The target is a tyrosine-protein phosphatase from Sphingomonadales, or possibly one domain of it. Its site is made mostly of loops, including one near the N-terminus, beside a helix that offers nonpolar side chains. The binder is a nanobody.

Target sequence: MTQARILPLEGINNFRDYGGYEGLDGRKVRTGLLWRSAQHGDASDVDLAAVSSLGIAHVIDLRGPSEREMKPCRRHDDFAGQVWTYPEETAGLALHTEAADGVLTAAEARAAMVRLYEGIAFRENLTPMLRLYFELLLRAEGPSLVHCVAGKDRTGWAVAMAQHALGVPREAIIADYMLTNDASRLEERIAAEAFKDLPRYASMDAETVRALWGVEEDYIATALKVTEHRHGDLDTYLEQVLGIDAAKREALRAHYLEG

Starting nanobody: EVQLVESGGGLVQAGGSLRLSCAASGSISDILMMGWYRQAPGKQRVVVASIFPAGVKLYSNSVKGRFTISRDNAKNTVYLQMNSLKPEDTAVYYCWLQKRRSGEYWGQGTQVTVSS

Co-folded model of the target and the binder:
Amino acid sequence: MTQARILPLEGINNFRDYGGYEGLDGRKVRTGLLWRSAQHGDASDVDLAAVSSLGIAHVIDLRGPSEREMKPCRRHDDFAGQVWTYPEETAGLALHTEAADGVLTAAEARAAMVRLYEGIAFRENLTPMLRLYFELLLRAEGPSLVHCVAGKDRTGWAVAMAQHALGVPREAIIADYMLTNDASRLEERIAAEAFKDLPRYASMDAETVRALWGVEEDYIATALKVTEHRHGDLDTYLEQVLGIDAAKREALRAHYLEG
Amino acid sequence: EVQLVESGGGLVQAGGSLRLSCAASGSISDILMMGWYRQAPGKQRVVVASIFPAGVKLYSNSVKGRFTISRDNAKNTVYLQMNSLKPEDTAVYYCWLQKRRSGEYWGQGTQVTVSS
Repeated sequence: MTQARILPLEGINNFRDYGGYEGLDGRKVRTGLLWRSAQHGDASDVDLAAVSSLGIAHVIDLRGPSEREMKPCRRHDDFAGQVWTYPEETAGLALHTEAADGVLTAAEARAAMVRLYEGIAFRENLTPMLRLYFELLLRAEGPSLVHCVAGKDRTGWAVAMAQHALGVPREAIIADYMLTNDASRLEERIAAEAFKDLPRYASMDAETVRALWGVEEDYIATALKVTEHRHGDLDTYLEQVLGIDAAKREALRAHYLEG
Repeated sequence: EVQLVESGGGLVQAGGSLRLSCAASGSISDILMMGWYRQAPGKQRVVVASIFPAGVKLYSNSVKGRFTISRDNAKNTVYLQMNSLKPEDTAVYYCWLQKRRSGEYWGQGTQVTVSS
């Protein structure tokens, strides 16, 4: 079990380094280069200074335009990198936007999240950004940051595929994905009743909020299973859907593995 | 290539204070950040505080307002001033250093025990 490399930012949740795991042939993924997070709309001035110190060359914002308009990300005045966005909505049908007139149970929330993950690897408007994400990793022009709203689903899939390309074993990929619950301060926020300030969540119990705001192994496992069913293995998915063939996977390893 | 030497741990009564020190030596150019992690018995190692070369300081919510991270650039030493200590602060405290491109380094840890 590797160490959680979370930055304890004030207004940006789930901000962490997703390197440091053993990759192909036991070579560790370099740290300090591969960052993931939730959105930066509530960033404090201290957060902006900390993020600026990381020297981020590329920000891959996996959110769609409505999400960006609702919570525009803050950046330090000295930010000199590039921010990459997609002009169409990239989110799946989110439970908080599609909830029925009745109260959603935890079991219903989990089932809906599983359905969201059945499609995430092939989502039409997300796939172009995943291709761009890998292109930017291949350019190796400095540290990069990938994020969505919570940094868990769209970001979690992107990170899982990058870690797979670097040869990180499945168990470590899932363990890193599951760090989201700690890195998002899920239990702290539930105990503080943060969800009660949001009208769609105010009537939900804590278990339902955990299912929606947090992550479970079955969520990412569902996406992995569907992908392997369609393509046979993840390398074939990377090549056929994301354009990352064996030569590109080797180039990624040269850039991001130690030793 | 980088060595981190911690000191200052020990036993203290609740409400008391301790100051931890971490001296960094070796190939210490190109530092991205330094900080402190802690590991309580039976729990995962978690971040306590981080400091960047420009002086930006980050604190976990559990210690904010009670702990202060600081640094002496001339000695390449990072400090953690721990005030108003609680039994929940009992843990092994580890110094940590992240270089911008060559990975991370950890100290051996120093025990802090806060008696009630």

Every structure and binding effect described here is a computational prediction, not a measurement. Residues are numbered sequentially along each chain, without an antibody scheme.

At the start, binder Leu32, Phe52, Val56 and Leu58 cover the target helix around Ala49, Ala50, Ser53 and Leu54, while CDR3 reaches target Arg5, Thr31 and Leu33. Each mutant is made from the incumbent, the best design so far, and its replacements carry forward only if it takes over.

Problem 1. Rank the F52D, K57W mutant against the incumbent: which is predicted to bind more strongly?

Solution. The incumbent, by far. Binder Phe52 in CDR2 rests on target Ala50, Ser53 and Leu54, while binder Lys57 only grazes target Val46. The mutant cannot be placed reliably. Exchanging a ring for a carboxylate on a largely nonpolar patch is probably costly, though the tryptophan may contribute.

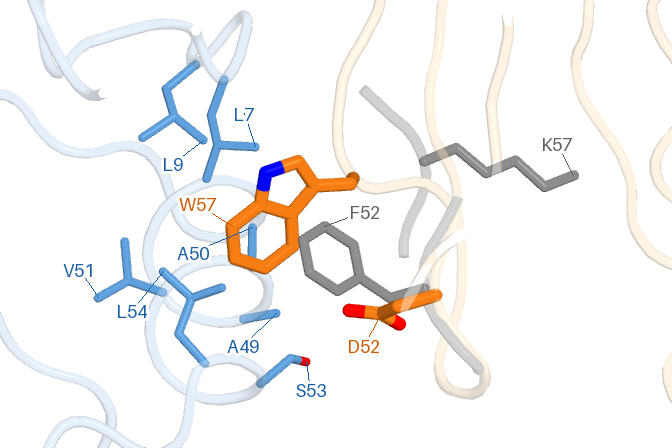
F52D and K57W laid onto the incumbent's pose near target Ala50, Ser53 and Leu54, with old side chains gray, new ones orange and target residues blue. Each close-up shows one of several predicted models, with close polar atoms joined by dashes; the text follows the consensus of the predictions, so the two can differ.

Problem 2. After P53I and R100I, is the binder expected to attach better than before?

Solution. No, far less well. Binder Arg100 in CDR3 hydrogen-bonds to the backbone of target Ser53, which an isoleucine side chain cannot do. Binder Pro53 has no lasting contact but may hold CDR2 in shape. Without a dependable pose, the cause stays open.

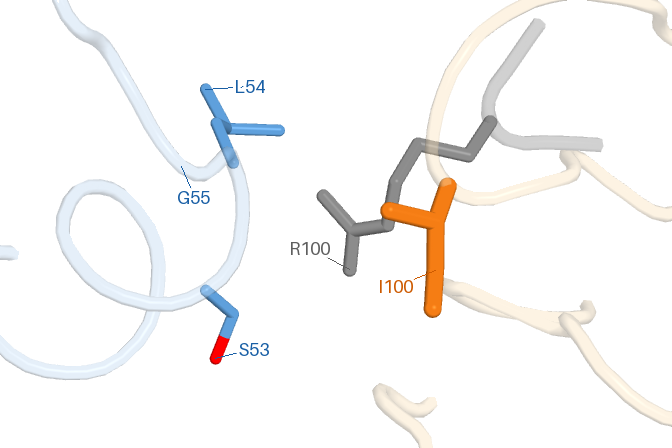
R100I beside target Ser53, Leu54 and Gly55.

Problem 3. Would the L32R, R100K mutant be predicted to bind less well than the incumbent?

Solution. Yes, far less well. Binder Leu32 in CDR1 lies against target Leu54, and the mutant's contacts are uncertain. Lysine preserves the charge at binder position 100, so the likelier culprit is arginine bringing charge into a contact between leucines.

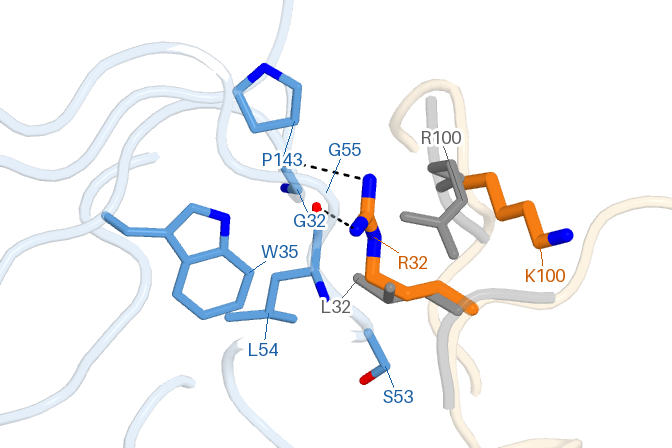
L32R and R100K near target Trp35, Ser53 and Leu54.

Problem 4. Claim: the R101Y, E104D mutant and the incumbent are predicted to bind about equally. True or false?

Solution. False; the mutant is predicted to bind better and becomes the incumbent. Binder Tyr101 keeps arginine's contact with target Leu33, adds target Pro143 and makes a backbone hydrogen bond to target Arg30. The shorter binder Asp104 retains the salt bridge to target Arg5, and binder Tyr37 gains a hydrogen bond to the backbone of target Ala4. A ring plausibly suits the leucine and proline surface, but neither replacement is tested alone.

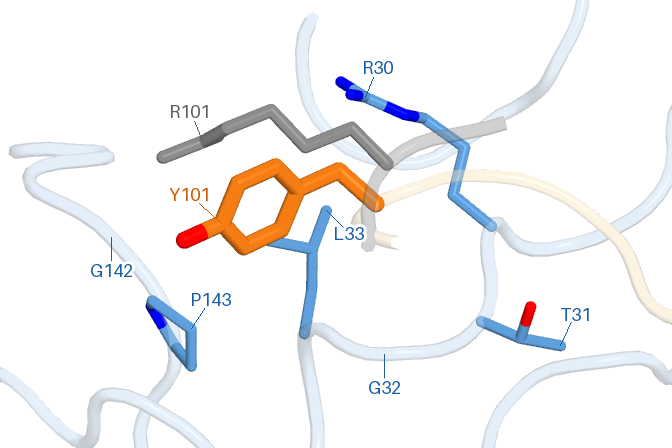
R101Y among target Arg30, Leu33 and Pro143.

Problem 5. Do L32Y and L58R weaken or strengthen predicted binding?

Solution. They weaken it greatly. Binder Leu58 nestles among target Pro8, Leu9 and Ala50, which offer arginine no countercharge. Tyrosine may also be too bulky against target Leu54. Both reasons are inferences, since no trustworthy pose emerges.

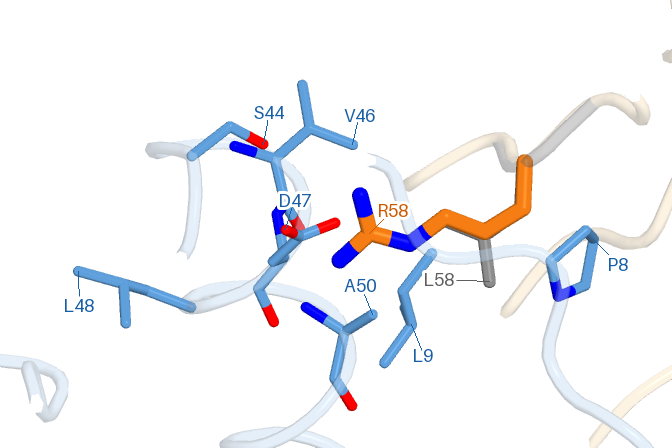
L58R laid onto the incumbent's pose near target Pro8, Leu9 and Ala50.

Problem 6. Assume W96Q and R100T are introduced. Is binding predicted to drop?

Solution. Yes, sharply. Threonine probably cannot reach the backbone of target Ser53 as binder Arg100 does. Binder Trp96 merely brushes target Arg5, but its ring may support the base of CDR3. The mutant's placement is too uncertain to test either idea.

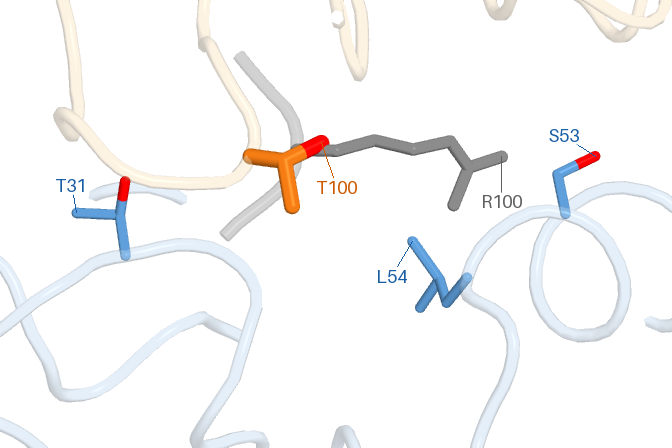
R100T laid onto the incumbent's pose near target Thr31, Ser53 and Leu54.

Problem 7. Rank the L32M, S102L mutant against the incumbent: which has the stronger computed binding?

Solution. The incumbent, by a wide margin. Binder Met32 still meets target Leu54. However, the backbone hydrogen bonds between binder Ser102 and target Thr31 vanish with leucine, as does the one from binder Gly103 to target Glu258. This suggests that a larger side chain disturbs the loop, though methionine is not cleared.

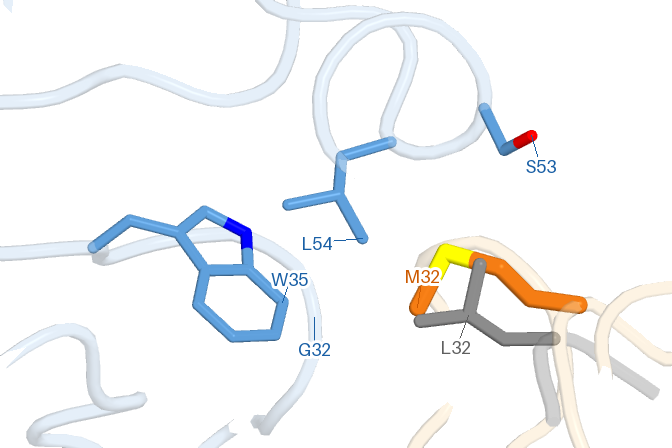
L32M near target Trp35 and Leu54.

Problem 8. With L58W and D104E, is the binder expected to attach better?

Solution. No, much less well. Glutamate at binder position 104 pairs with target Arg5 in the starting design, so suspicion falls on tryptophan. It may overfill leucine's space by target Pro8, Leu9 and Ala50, although there is no reliable pose to confirm this.

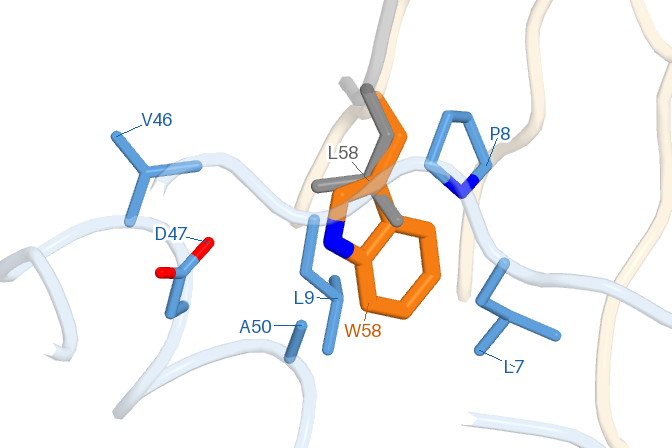
L58W among target Pro8, Leu9 and Ala50.

Problem 9. Would the R100S, S102Y mutant be expected to bind less well than the incumbent?

Solution. Yes, far less well. Both new residues only skim the target, giving up their predecessors' hydrogen bonds to target Ser53 and Thr31. Their neighbours form new backbone bonds to target Thr31, but binder Tyr101 loses target Arg30 and Pro143. Bulk at binder position 102 may again be shifting CDR3.

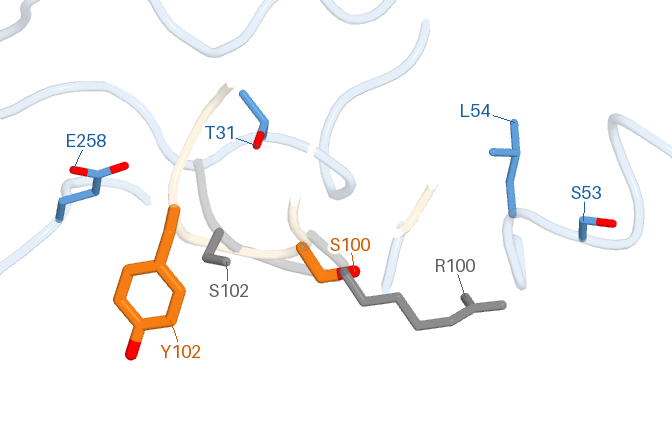
R100S and S102Y near target Thr31, Ser53 and Glu258.

Problem 10. Claim: L32G with Y59I leaves predicted binding about the same. True or false?

Solution. False; it is far worse. Glycine has no side chain to lay against target Leu54, and binder Ser102 loses a hydrogen bond to target Thr31. Binder position 59 hardly meets target Pro8 with either residue, so the missing leucine is the more plausible cause.

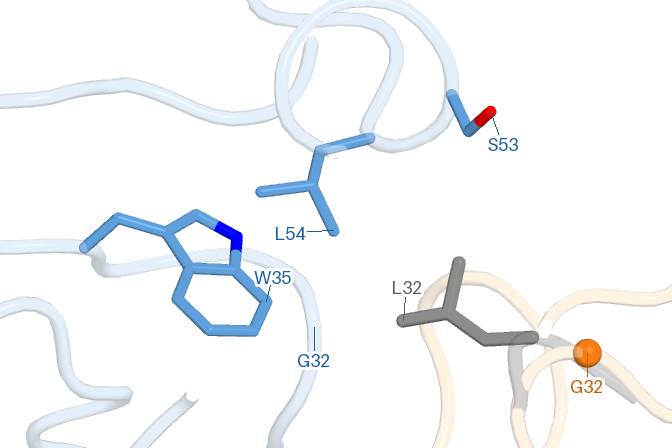
L32G near target Trp35 and Leu54.

Problem 11. Do L32N and D104T weaken or strengthen modelled binding?

Solution. They weaken it severely. Polar binder Asn32 does not hold target Leu54, and neutral binder Thr104 cannot form the salt bridge to target Arg5. Binder Ser102 also lets go of target Thr31. New packing around target Ala4 apparently cannot compensate.

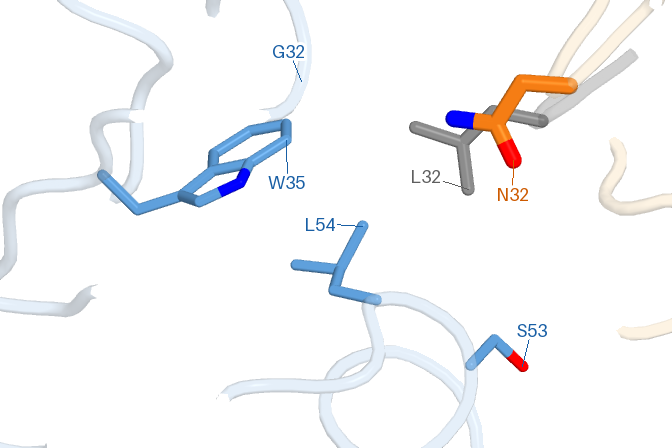
L32N near target Trp35 and Leu54.

Problem 12. Assume Q98Y and R100H are introduced. Is binding predicted to drop?

Solution. No, it stays about level, and the incumbent remains. Binder Gln98 hydrogen-bonds to target Asp17; tyrosine keeps that bond and also leans on target Arg5 and Thr31. Binder His100 loses the bond to target Ser53, and binder Tyr101 leaves target Pro143. Gains and losses may cancel, and arginine at position 100 appears dispensable in this pairing.

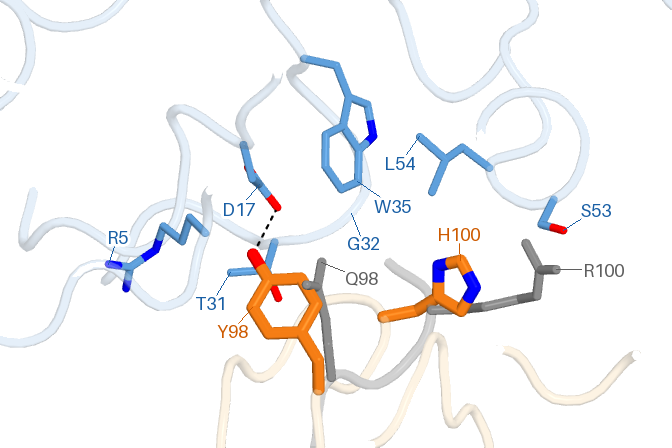
Q98Y and R100H near target Arg5, Asp17, Thr31 and Ser53.

Problem 13. Rank the I28L, Q98L mutant against the incumbent: which is predicted to bind more strongly?

Solution. The mutant appears stronger and becomes the incumbent. Binder Leu98 trades the hydrogen bond to target Asp17 for packing against target Arg5 and Thr31, whose side chains offer carbon surface despite their polar groups. Binder Trp96 settles against target Arg5, binder Leu58 reaches target Leu7, and binder Lys99 makes a backbone bond to target Thr31. These gains seem to outweigh CDR3's lost contacts with target Arg30, Ser53 and Pro143. Binder position 28 has no stable contact before or after, though an indirect effect is possible.

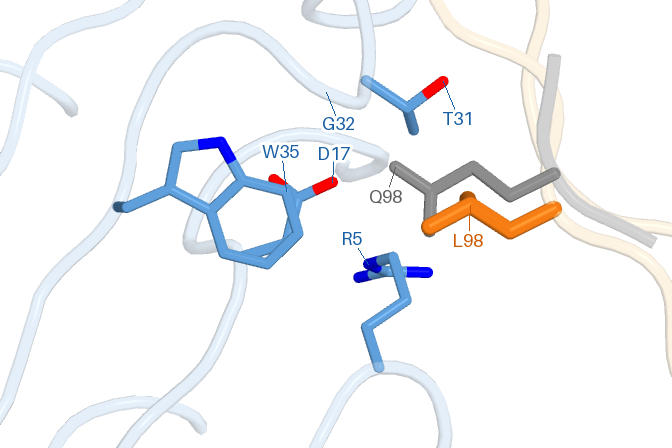
Q98L among target Arg5, Asp17 and Thr31.

Problem 14. After V56I and L98M, is the binder expected to attach better than before?

Solution. No, less well. Binder Ile56 covers target Ala49 and Ala50 as valine does, and binder Met98 adds target Asp17 and Trp35 to leucine's partners. These contacts do not explain the decline, although binder Leu58 parts from target Leu7 and binder Arg100 from target Gly32.

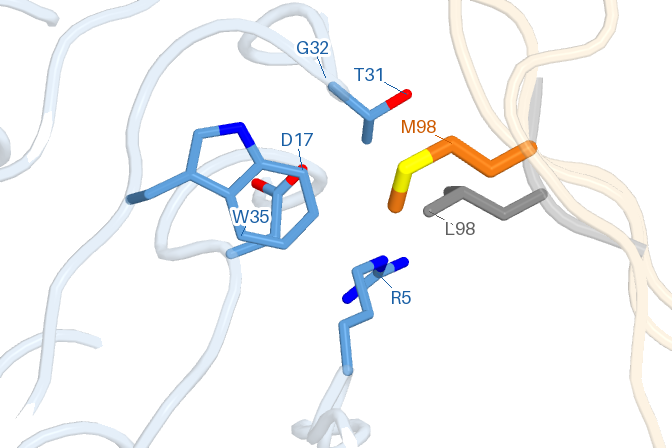
L98M among target Arg5, Asp17, Thr31 and Trp35.

Problem 15. Would the V56L, Y101F mutant be predicted to bind less well than the incumbent?

Solution. Yes, far less well. Binder Leu56 keeps both target alanines, and binder Phe101 keeps target Leu33 and the backbone bond to Thr31 while adding target Arg30. Binder Arg100 does lose its hold on target Gly32 and Leu33, but the contacts hardly account for so large a fall.

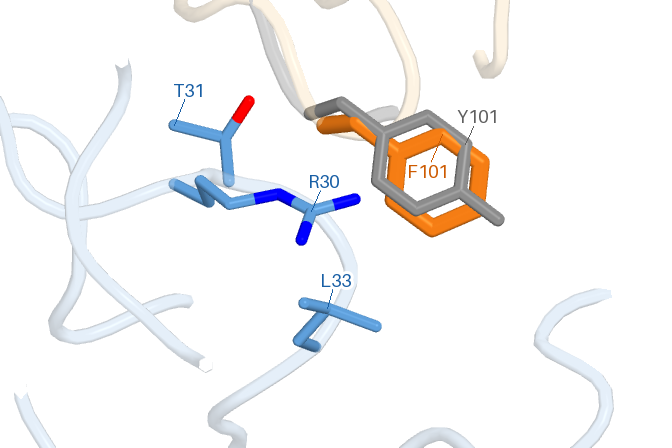
Y101F beside target Arg30, Thr31 and Leu33.

Problem 16. Claim: the A54S, L98Q mutant and the incumbent are predicted to bind about equally. True or false?

Solution. False; the mutant is predicted to bind worse. Binder Gln98 regains its bond to target Asp17 but loses leucine's packing. Binder Ser54 just grazes target Ser53, and binder Val56 slips off target Ala49. Since binder Leu28 is still present, this supports a benefit from Leu98 without isolating it.

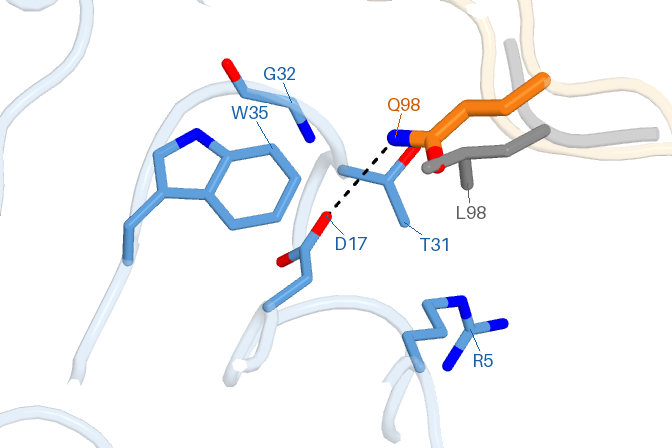
L98Q among target Arg5, Asp17 and Thr31.

Problem 17. Do Y59L and L98E weaken or strengthen predicted binding?

Solution. They weaken it. Binder Glu98 still touches target Thr31 and hydrogen-bonds to the backbone of target Gly32, but it gives up the packing on target Arg5 and puts negative charge near target Asp17. Repulsion is a likely cause, as binder position 59 remains marginal beside target Pro8.

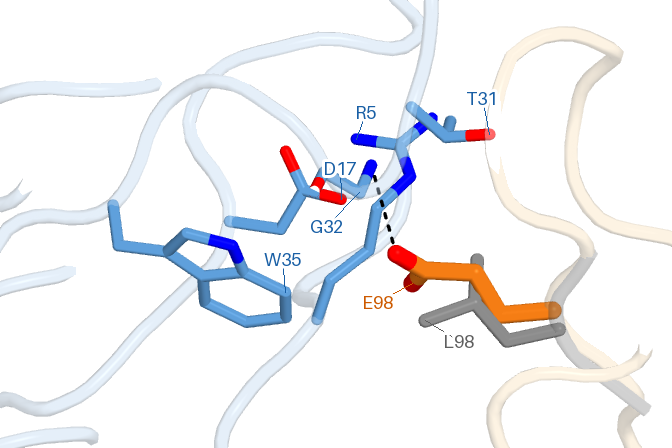
L98E among target Asp17, Thr31 and Gly32.

The best design is the mutant from Problem 13. It carries I28L, Q98L, R101Y and E104D, and is predicted to bind far better than the start, with a confidently modelled interface.

Final nanobody: EVQLVESGGGLVQAGGSLRLSCAASGSLSDILMMGWYRQAPGKQRVVVASIFPAGVKLYSNSVKGRFTISRDNAKNTVYLQMNSLKPEDTAVYYCWLLKRYSGDYWGQGTQVTVSS

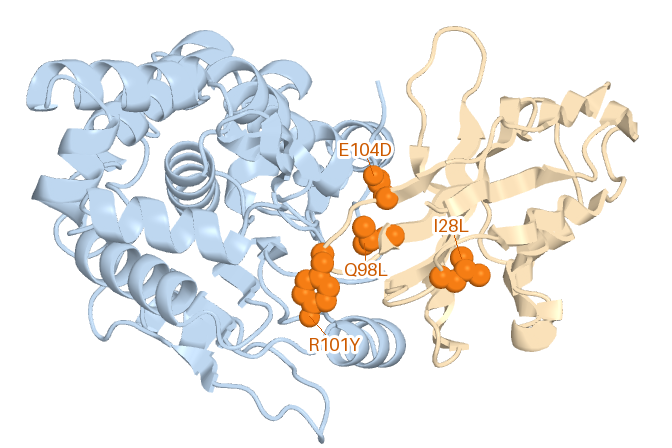
The final complex, with the target pale blue, the binder pale orange and side chains that differ from the start as orange spheres.

The predictions favor a nonpolar binder face over the target's helix and N-terminal loop: Leu32 on target Trp35 and Leu54, Phe52 and Val56 around target Ala50, and Leu58 on target Leu7, Pro8 and Leu9. In CDR3 they favor leucine at 98 against target Arg5 and Thr31, tyrosine at 101 on target Leu33, a small serine at 102 in the stretch whose backbone bonds to target Thr31, and an acid at 104 for target Arg5. Binder Asn61 and Lys64, never varied, add polar links to target Glu188 and Glu10.

Because replacements come in pairs, the cautions are inferences. The predictions disfavor charge on the binder's nonpolar face, departures from leucine at 32, extra bulk at 56, 58 or 102, and an acid at 98 beside target Asp17.